# A nanobody against Coenzyme PQQ synthesis protein D

The site on Coenzyme PQQ synthesis protein D from Thioclava sp. SK-1 posed a problem of mixed chemistry. Its helices presented isoleucines and aromatic rings, bordered by acidic side chains with a lysine among them. A binder had to cover the oily surface without stranding the charges beside it.

Target sequence, possibly one domain of the protein: MIAGADIPVVPRGVRVHWDRVREGWVLLGPERAITLDPIAHAIMTEIDGARSFDQIVAALAEKYQAPAAEIAKDSAGFLTALLNRRFLETAR

Starting nanobody (VHH): QVQLQESGGGLVQAGGSLRLSCAASGNTFNLGPMGWYRQAPGKEREFVAAIMRAGPAHYADSVKGRFTISRDNAKNTVYLQMNSLKPEDTAVYYCASNFGAYWGQGTQVTVSS

Predicted starting complex, target first:
């Protein structure tokens, strides 16, 4: 489970990539890729290796003019799944 | 476990409209964003629209202005209003939640000329 104080980091060997053939965003890892819908892509663009999950949620809440608690619910499952699949890490 | 059940598909003439529904049941705590994807014969599944629990919605360029996604969080149901349908919209439409963690069985939409 990603926690509010966790600082997500895109690990070495993983990157957000525009797939020109499919005209969509993907998260590329060493051995496979995950398709990113526009919501998933919006979350990924906030990950900078410096901000905590709480700070990322606050940024998305401001961007979408939406309650931070609901943004957290929209985001937590995705980032937790990426942590479990090793497409994301936490600092510390 | 989450179960997603689509409904509302069918046959319609070009220029017509359909409204798809997707009801979620089971452990709906983890629904997250909900949305629609479609797959035409011989093609890869493509994104159509998704809506955050928080309210914001996103659309594929090919459907902007014609399709509207909405959700009722109290009913755990997402809707896709499809207007000005084109033969190119013919596909099986799949409901998904939590970024593809859960998928419905799909509902066929056929748009005839």
């Amino acid at each position: 489970m990603i926690a509010g104080a966790d600082i997500p980091v895109v690990p070495r060997g993983v990157r957000v990539h525009w797939d020109r053939v499919r005209e969509g965003w993907v998260l590329l890892g060493p051995e496979r890729a995950i398709t990113l819908d526009p919501i998933a892509h919006a979350i990924m663009t906030e990950i900078d290796g410096a901000r905590s999950f709480d700070q990322i949620v606050a940024a998305l809440a401001e961007k979408y003019q939406a309650p931070a608690a609901e943004i957290a619910k929209d985001s937590a499952g995705f980032l937790t799944a990426l942590l479990n699949r090793r497409f994301l890490e936490t600092a510390r | 476990q989450v179960q997603l059940q689509e409904s509302g598909g069918g046959l319609v003439q070009a220029g017509g409209s359909l409204r798809l529904s997707c009801a979620a049941s089971g452990n709906t705590f983890n629904l997250g964003p909900m949305g629609w994807y479609r797959q035409a014969p011989g093609k890869e599944r493509e994104f159509v629209a998704a809506i955050m629990r928080a309210g914001p919605a996103h659309y594929a360029d090919s459907v902007k202005g014609r399709f509207t996604i909405s959700r009722d969080n109290a009913k755990n149901t997402v809707y896709l209003q499809m207007n000005s349908l084109k033969p190119e919209d013919t596909a099986v439409y799949y409901c998904a939640s939590n970024f593809g963690a859960y998928w419905g069985q799909g509902t066929q939409v056929t748009v005839s000329s």

Every effect reported here came from a computed assessment of a modelled interface, so neither structures nor outcomes were measured. Numbering is sequential along each chain and follows no antibody scheme.

In the starting model, the binder's P33, M52, H58 and F99 surrounded target I39, while its R53 and A54 faced target E70 and D74. From the framework, F47 lay against target D37 and P38, and E44 formed a salt bridge with target R22. Each trial mutated the running best and was compared with it.

## The loops facing target D74

Trial 1 made R53K in CDR2. The arginine had formed a salt bridge with target E70, packed against K73 and D74 despite the like charge of K73, and hydrogen-bonded to D74 through its backbone. Predicted binding was much weaker, and the model found no reliable placement for the binder. Since lysine kept the charge, the reach and broad hydrogen-bonding edge of arginine's guanidinium group probably mattered.

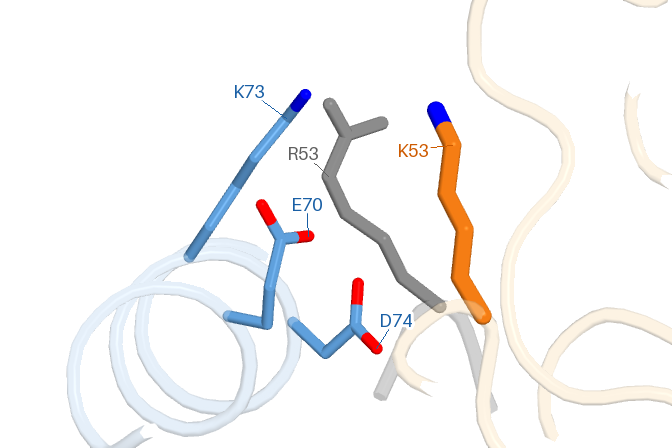
R53K is shown with target E70, K73 and D74, with the old side chain in gray, the new one in orange and target residues in blue. These views use one predicted model apiece and draw its polar contacts as dashes; some don't hold up in repeat predictions, and the text doesn't count them.

Trial 2 tested P33I in CDR1, where the proline had rested on target I39 and D74. Predicted affinity fell sharply, again without a trustworthy pose. Isoleucine is also nonpolar, but it is bulkier and leaves the backbone freer, so the compact ring may have been needed for fit or for loop shape.

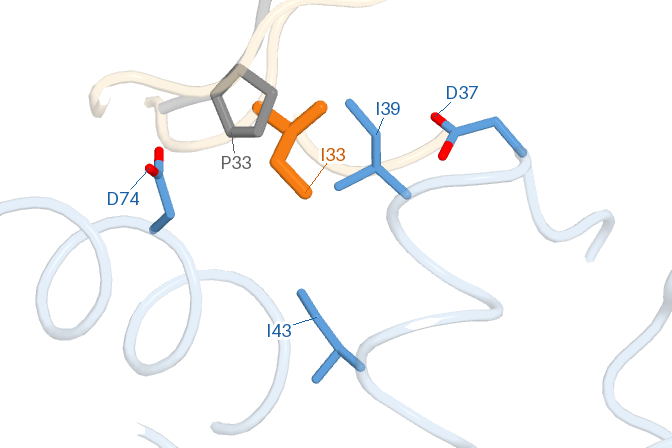
P33I is shown with target D37, I39, I43 and D74.

## CDR3 and the flank of CDR2

Trial 3 introduced G100R at a CDR3 position that had no consistent contact with the target. The variant far outperformed the starting design in silico and became the running best. The arginine packed against T35 on a target strand. Elsewhere, binder M52 traded target D74 for I71, P56 reached target A66 and F99 reached target D74, while F47 lost target D37 and A54 lost target I71. The long side chain seemed to extend the interface, and its charge may have suited the nearby acidic D37, although no salt bridge was seen.

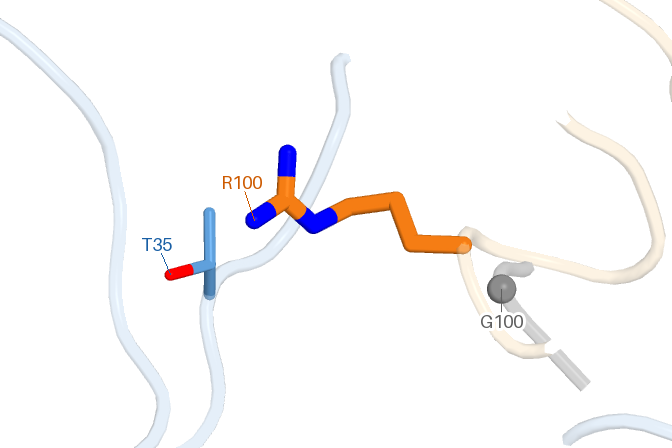
G100R is shown with target T35.

In trial 4, H58S replaced a CDR2 histidine that had packed against target P38, I39 and Y64 and hydrogen-bonded to Y64. Predicted binding was far weaker. Serine touched only P38, and binder M52 and F99 lost their contacts with target Y64 and D74, respectively. A small hydroxyl side chain apparently could not cover the surface that the ring had spanned.

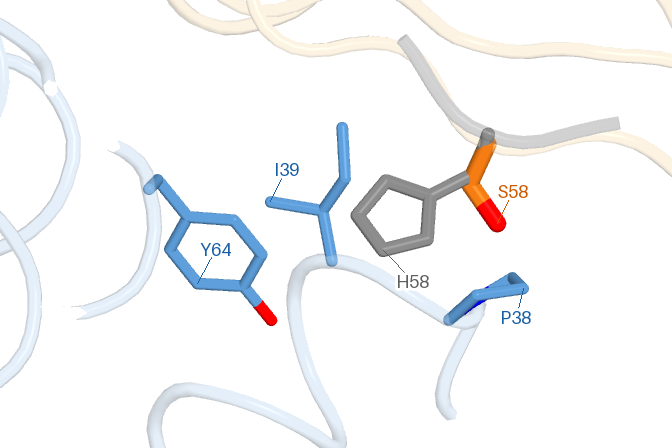
H58S is shown with target P38, I39 and Y64.

Trial 5 made N98D in CDR3, where the asparagine had no regular partner on the target. Predicted affinity was essentially unchanged, and the mutation was not kept. The aspartate also stayed clear of the target, which probably explained why its charge mattered so little. The peripheral contacts that had shifted with G100R shifted back, suggesting that they were not the source of that earlier gain.

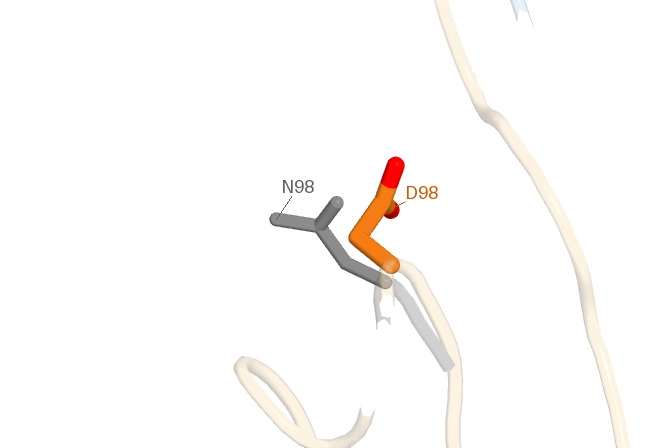
N98D is shown, with no target residue near enough to draw.

## CDR1 and its neighbors

Trial 6 combined P33A/R53A. The proline had lain on target I39 and D74. In the running best, the arginine had packed against target E70 and K73 and formed salt bridges with both E70 and D74. The double mutant underperformed by a wide margin in silico. A33 still touched I39, and both alanines made backbone hydrogen bonds to D74, but the arginine's salt bridges were gone, as was the hydrogen bond from binder H58 to target Y64. Losing the charge pairing was a plausible cause, though the effects of the two mutations could not be separated.

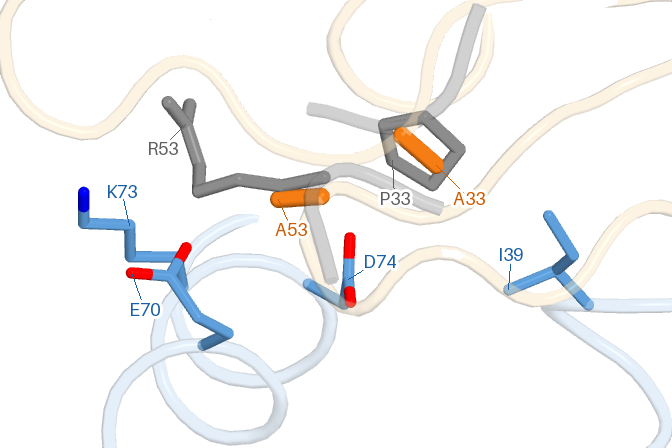
P33A/R53A is shown with target I39, E70, K73 and D74.

Trial 7 placed G32H in CDR1, at a glycine that had only grazed target D74. Predicted affinity dropped steeply, and no dependable complex emerged. There may have been no room for a side chain so near the target helix, or the loop may have needed backbone angles that glycine adopts most easily.

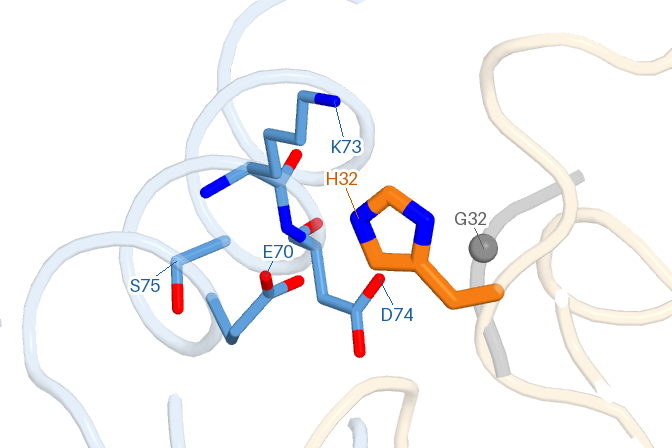
G32H is overlaid on the earlier design's pose, with target E70, K73, D74 and S75.

Trial 8 paired F29S/A101Q, in CDR1 and CDR3, at positions that had both lacked a stable target contact. Predicted binding was stronger, and both mutations entered the running best. S29 made a backbone hydrogen bond to target K73, Q101 remained out of contact, and binder R53 shifted its packing from target E70 to D74. The new bond, the removal of a bulky phenylalanine or an indirect effect of the glutamine could each have contributed, so neither mutation could be credited alone.

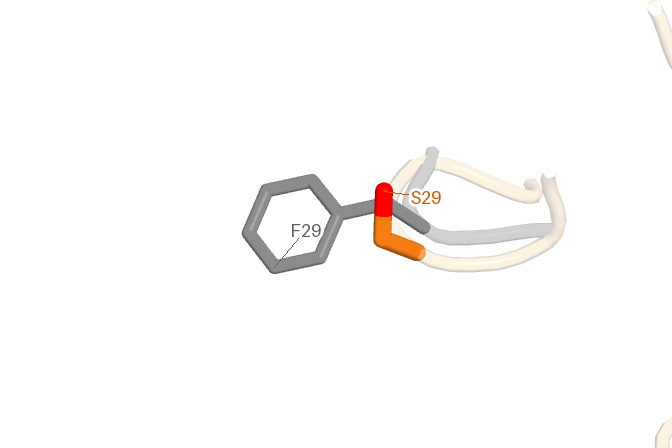
The F29S mutation is shown, with no target residue within drawing range.

## CDR3 between the target's helices and strand

Trial 9 made F99H. The phenylalanine had sat in a hydrophobic patch formed by target I39, A40, I43 and F78. Predicted affinity fell. Histidine kept much of that packing and added hydrogen bonds to target D37 and the backbone of D74, but it no longer reached I43. The new polar contacts apparently did not compensate for putting a smaller, more polar ring against an oily surface.

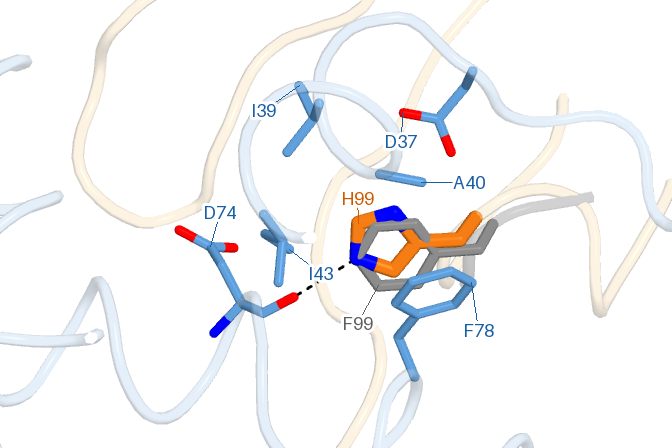
F99H is shown with target D37, I39, A40, I43, D74 and F78.

In trial 10, R100Y replaced the arginine that lay against target T35. The variant underperformed the running best in silico. Tyrosine also packed on T35 and hydrogen-bonded to the backbone of target D37, while the binder's own Y37 gained a hydrogen bond to that aspartate. The contacts did not account for the decline, though the lost positive charge may have played a part.

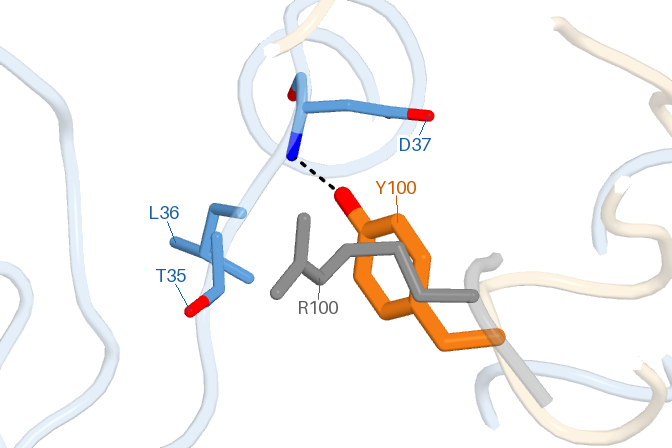
R100Y is shown with target T35, L36 and D37.

Trial 11 tried R100K at the same contact with target T35. Predicted binding was weaker here too. Lysine hydrogen-bonded to T35 but did not pack against it. Taken with the tyrosine result, this suggested that neither charge nor packing sufficed alone and that arginine supplied both.

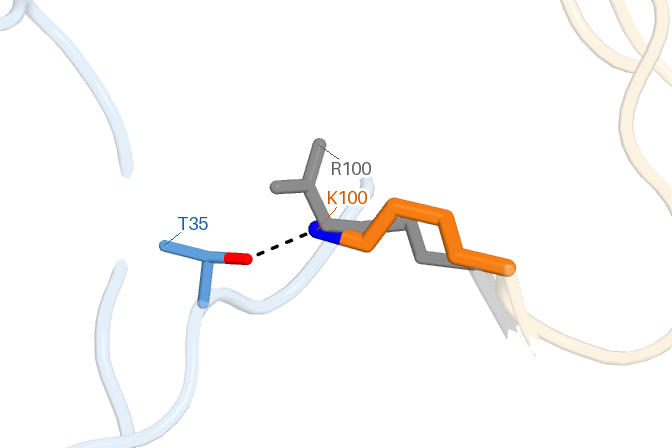
R100K is shown with target T35.

## Across the three loops

Trial 12 made S29K in CDR1, where the serine's backbone had hydrogen-bonded to target K73. Predicted affinity held about level, and the running best kept its serine. Lysine made no persistent contact with the target. Because the hydrogen bond disappeared at no evident cost, it was unlikely to explain the gain from F29S/A101Q.

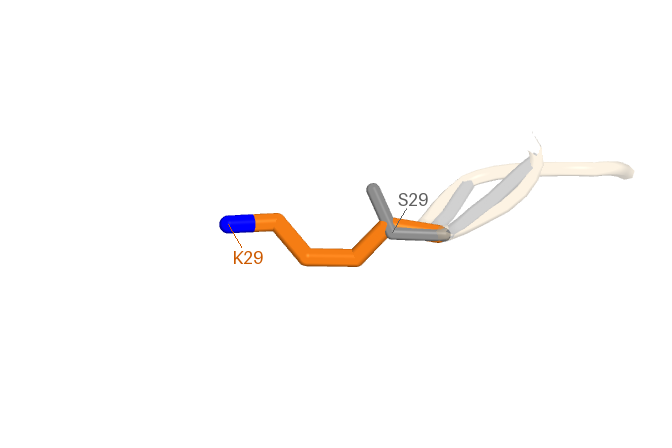
S29K is shown, with no target residue close enough to include.

Trial 13 changed adjacent CDR1 residues with G32N/P33R. The glycine had brushed target D74, and the proline had packed against D74 and I39. Predicted binding was much weaker, and the model could not settle on a credible pose. The result fitted the earlier losses with larger residues at either position, but it did not reveal how much each mutation contributed.

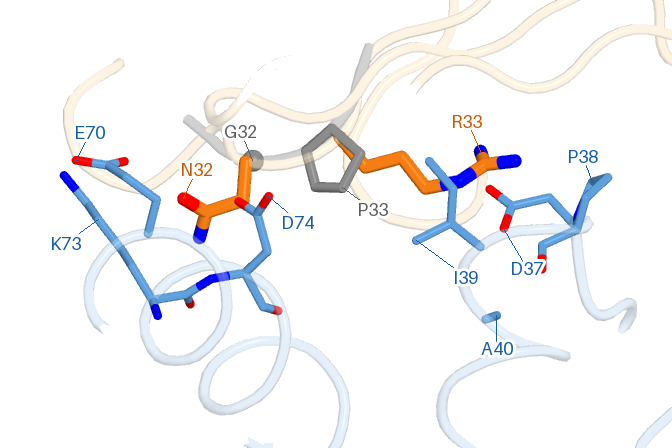
G32N/P33R is overlaid on the earlier design's pose, with target D37, P38, I39, A40, E70, K73 and D74.

Trial 14 repeated H58S, now on the design carrying F29S/A101Q. The histidine had still packed against target P38, I39 and Y64 and hydrogen-bonded to Y64. Predicted affinity fell, though less steeply than in trial 4. Serine again kept only P38, and binder M52 again lost target Y64. Seeing this in both backgrounds suggested that the ring helped seat CDR2 as well as making its own contacts.

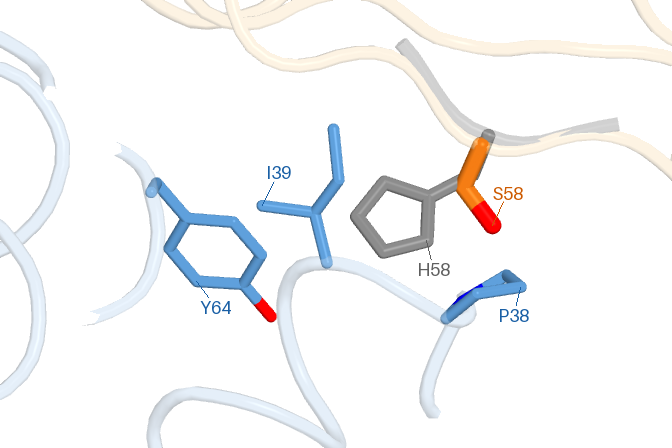
H58S is shown in this later background with target P38, I39 and Y64.

Trial 15 tested G32A, adding just a methyl group to the glycine that skimmed target D74. This variant greatly underperformed in silico. Alanine made only glancing contact with target K73 and D74, and the packing of binder M52, R53 and A54 was rearranged. These modest changes did not explain so large a loss. With histidine also poorly tolerated, a need for glycine's backbone freedom or minimal size was the simplest inference.

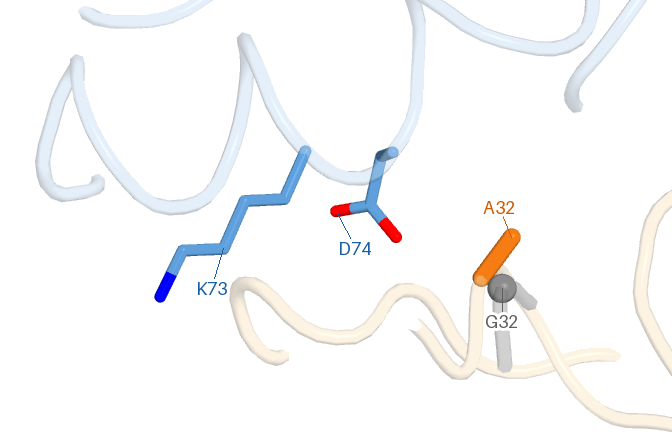
G32A is shown with target K73 and D74.

Trial 16 made R100S, shortening the CDR3 side chain that had packed on target T35. Predicted binding was far weaker. Serine had no lasting target contact, and binder M52 lost target Y64 amid other shifts in CDR2. Like the original glycine, serine offered neither reach nor charge, which may be why it cost more than tyrosine or lysine.

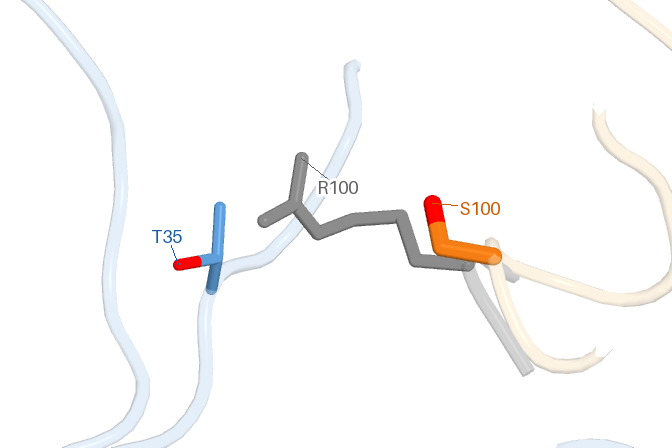
R100S is shown with target T35.

Trial 17 introduced M52W in CDR2, where the methionine had packed against target I39, Y64 and I71. Predicted affinity rose, and the variant became the running best. Tryptophan kept those contacts and extended to target I43 and D74, while binder A50 came to rest on target I39. The broad indole probably filled the hydrophobic space between the helices more completely. The gain came even though binder H58 lost its hydrogen bond to target Y64, which suggested that the histidine's packing mattered more than that bond.

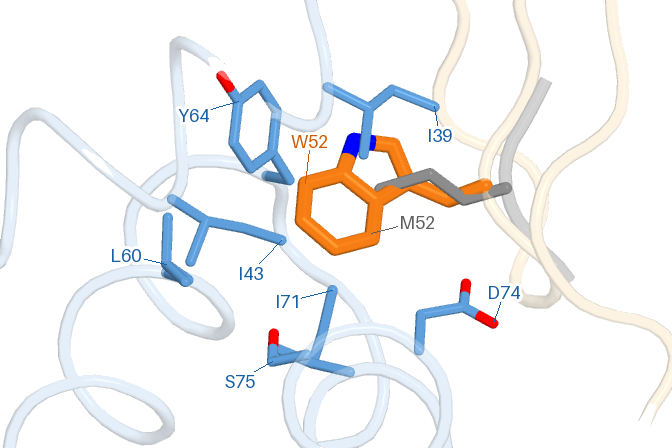
M52W is shown with target I39, I43, L60, Y64, I71, D74 and S75.

## The whole interface

The best design overall carried F29S/M52W/G100R/A101Q. Its predicted binding was far stronger than that of the starting nanobody, and its interface was modelled with confidence.

Final sequence: QVQLQESGGGLVQAGGSLRLSCAASGNTSNLGPMGWYRQAPGKEREFVAAIWRAGPAHYADSVKGRFTISRDNAKNTVYLQMNSLKPEDTAVYYCASNFRQYWGQGTQVTVSS

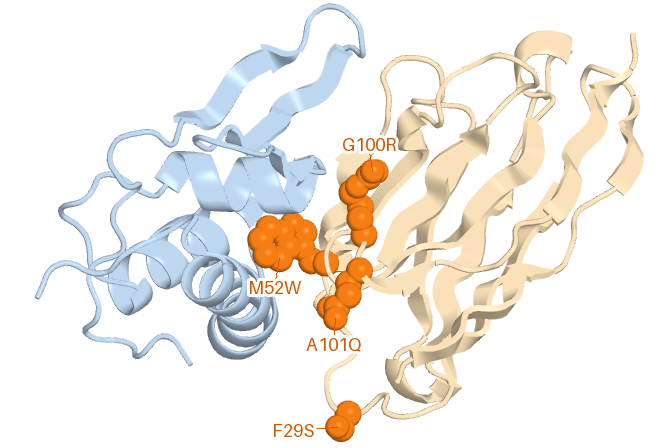
The final complex is shown with the target in pale blue, the binder in pale orange and the side chains that differ from the start as orange spheres.

## What this target wants

The predictions favored large, largely nonpolar side chains over the surface around target I39 and I43. Binder W52 reached from there to target Y64 and I71, and binder F99 covered target A40 and F78. Binder H58 supplied a ring across target P38, I39 and Y64. Shrinking position 58 or making position 99 more polar weakened predicted binding, even when the latter added hydrogen bonds.

At the polar borders, the predictions favored arginine, with binder R53 pairing with target E70 and D74 and binder R100 lying against target T35. Lysine was a poorer choice at both positions, as were tyrosine and especially serine at 100. In CDR1, the models favored keeping G32 and P33, and disfavored even a methyl group at 32. Binder positions 29 and 98 tolerated the charged residues tried, while the framework contacts from E44 and F47 to target R22 and P38 persisted but were never tested by mutation.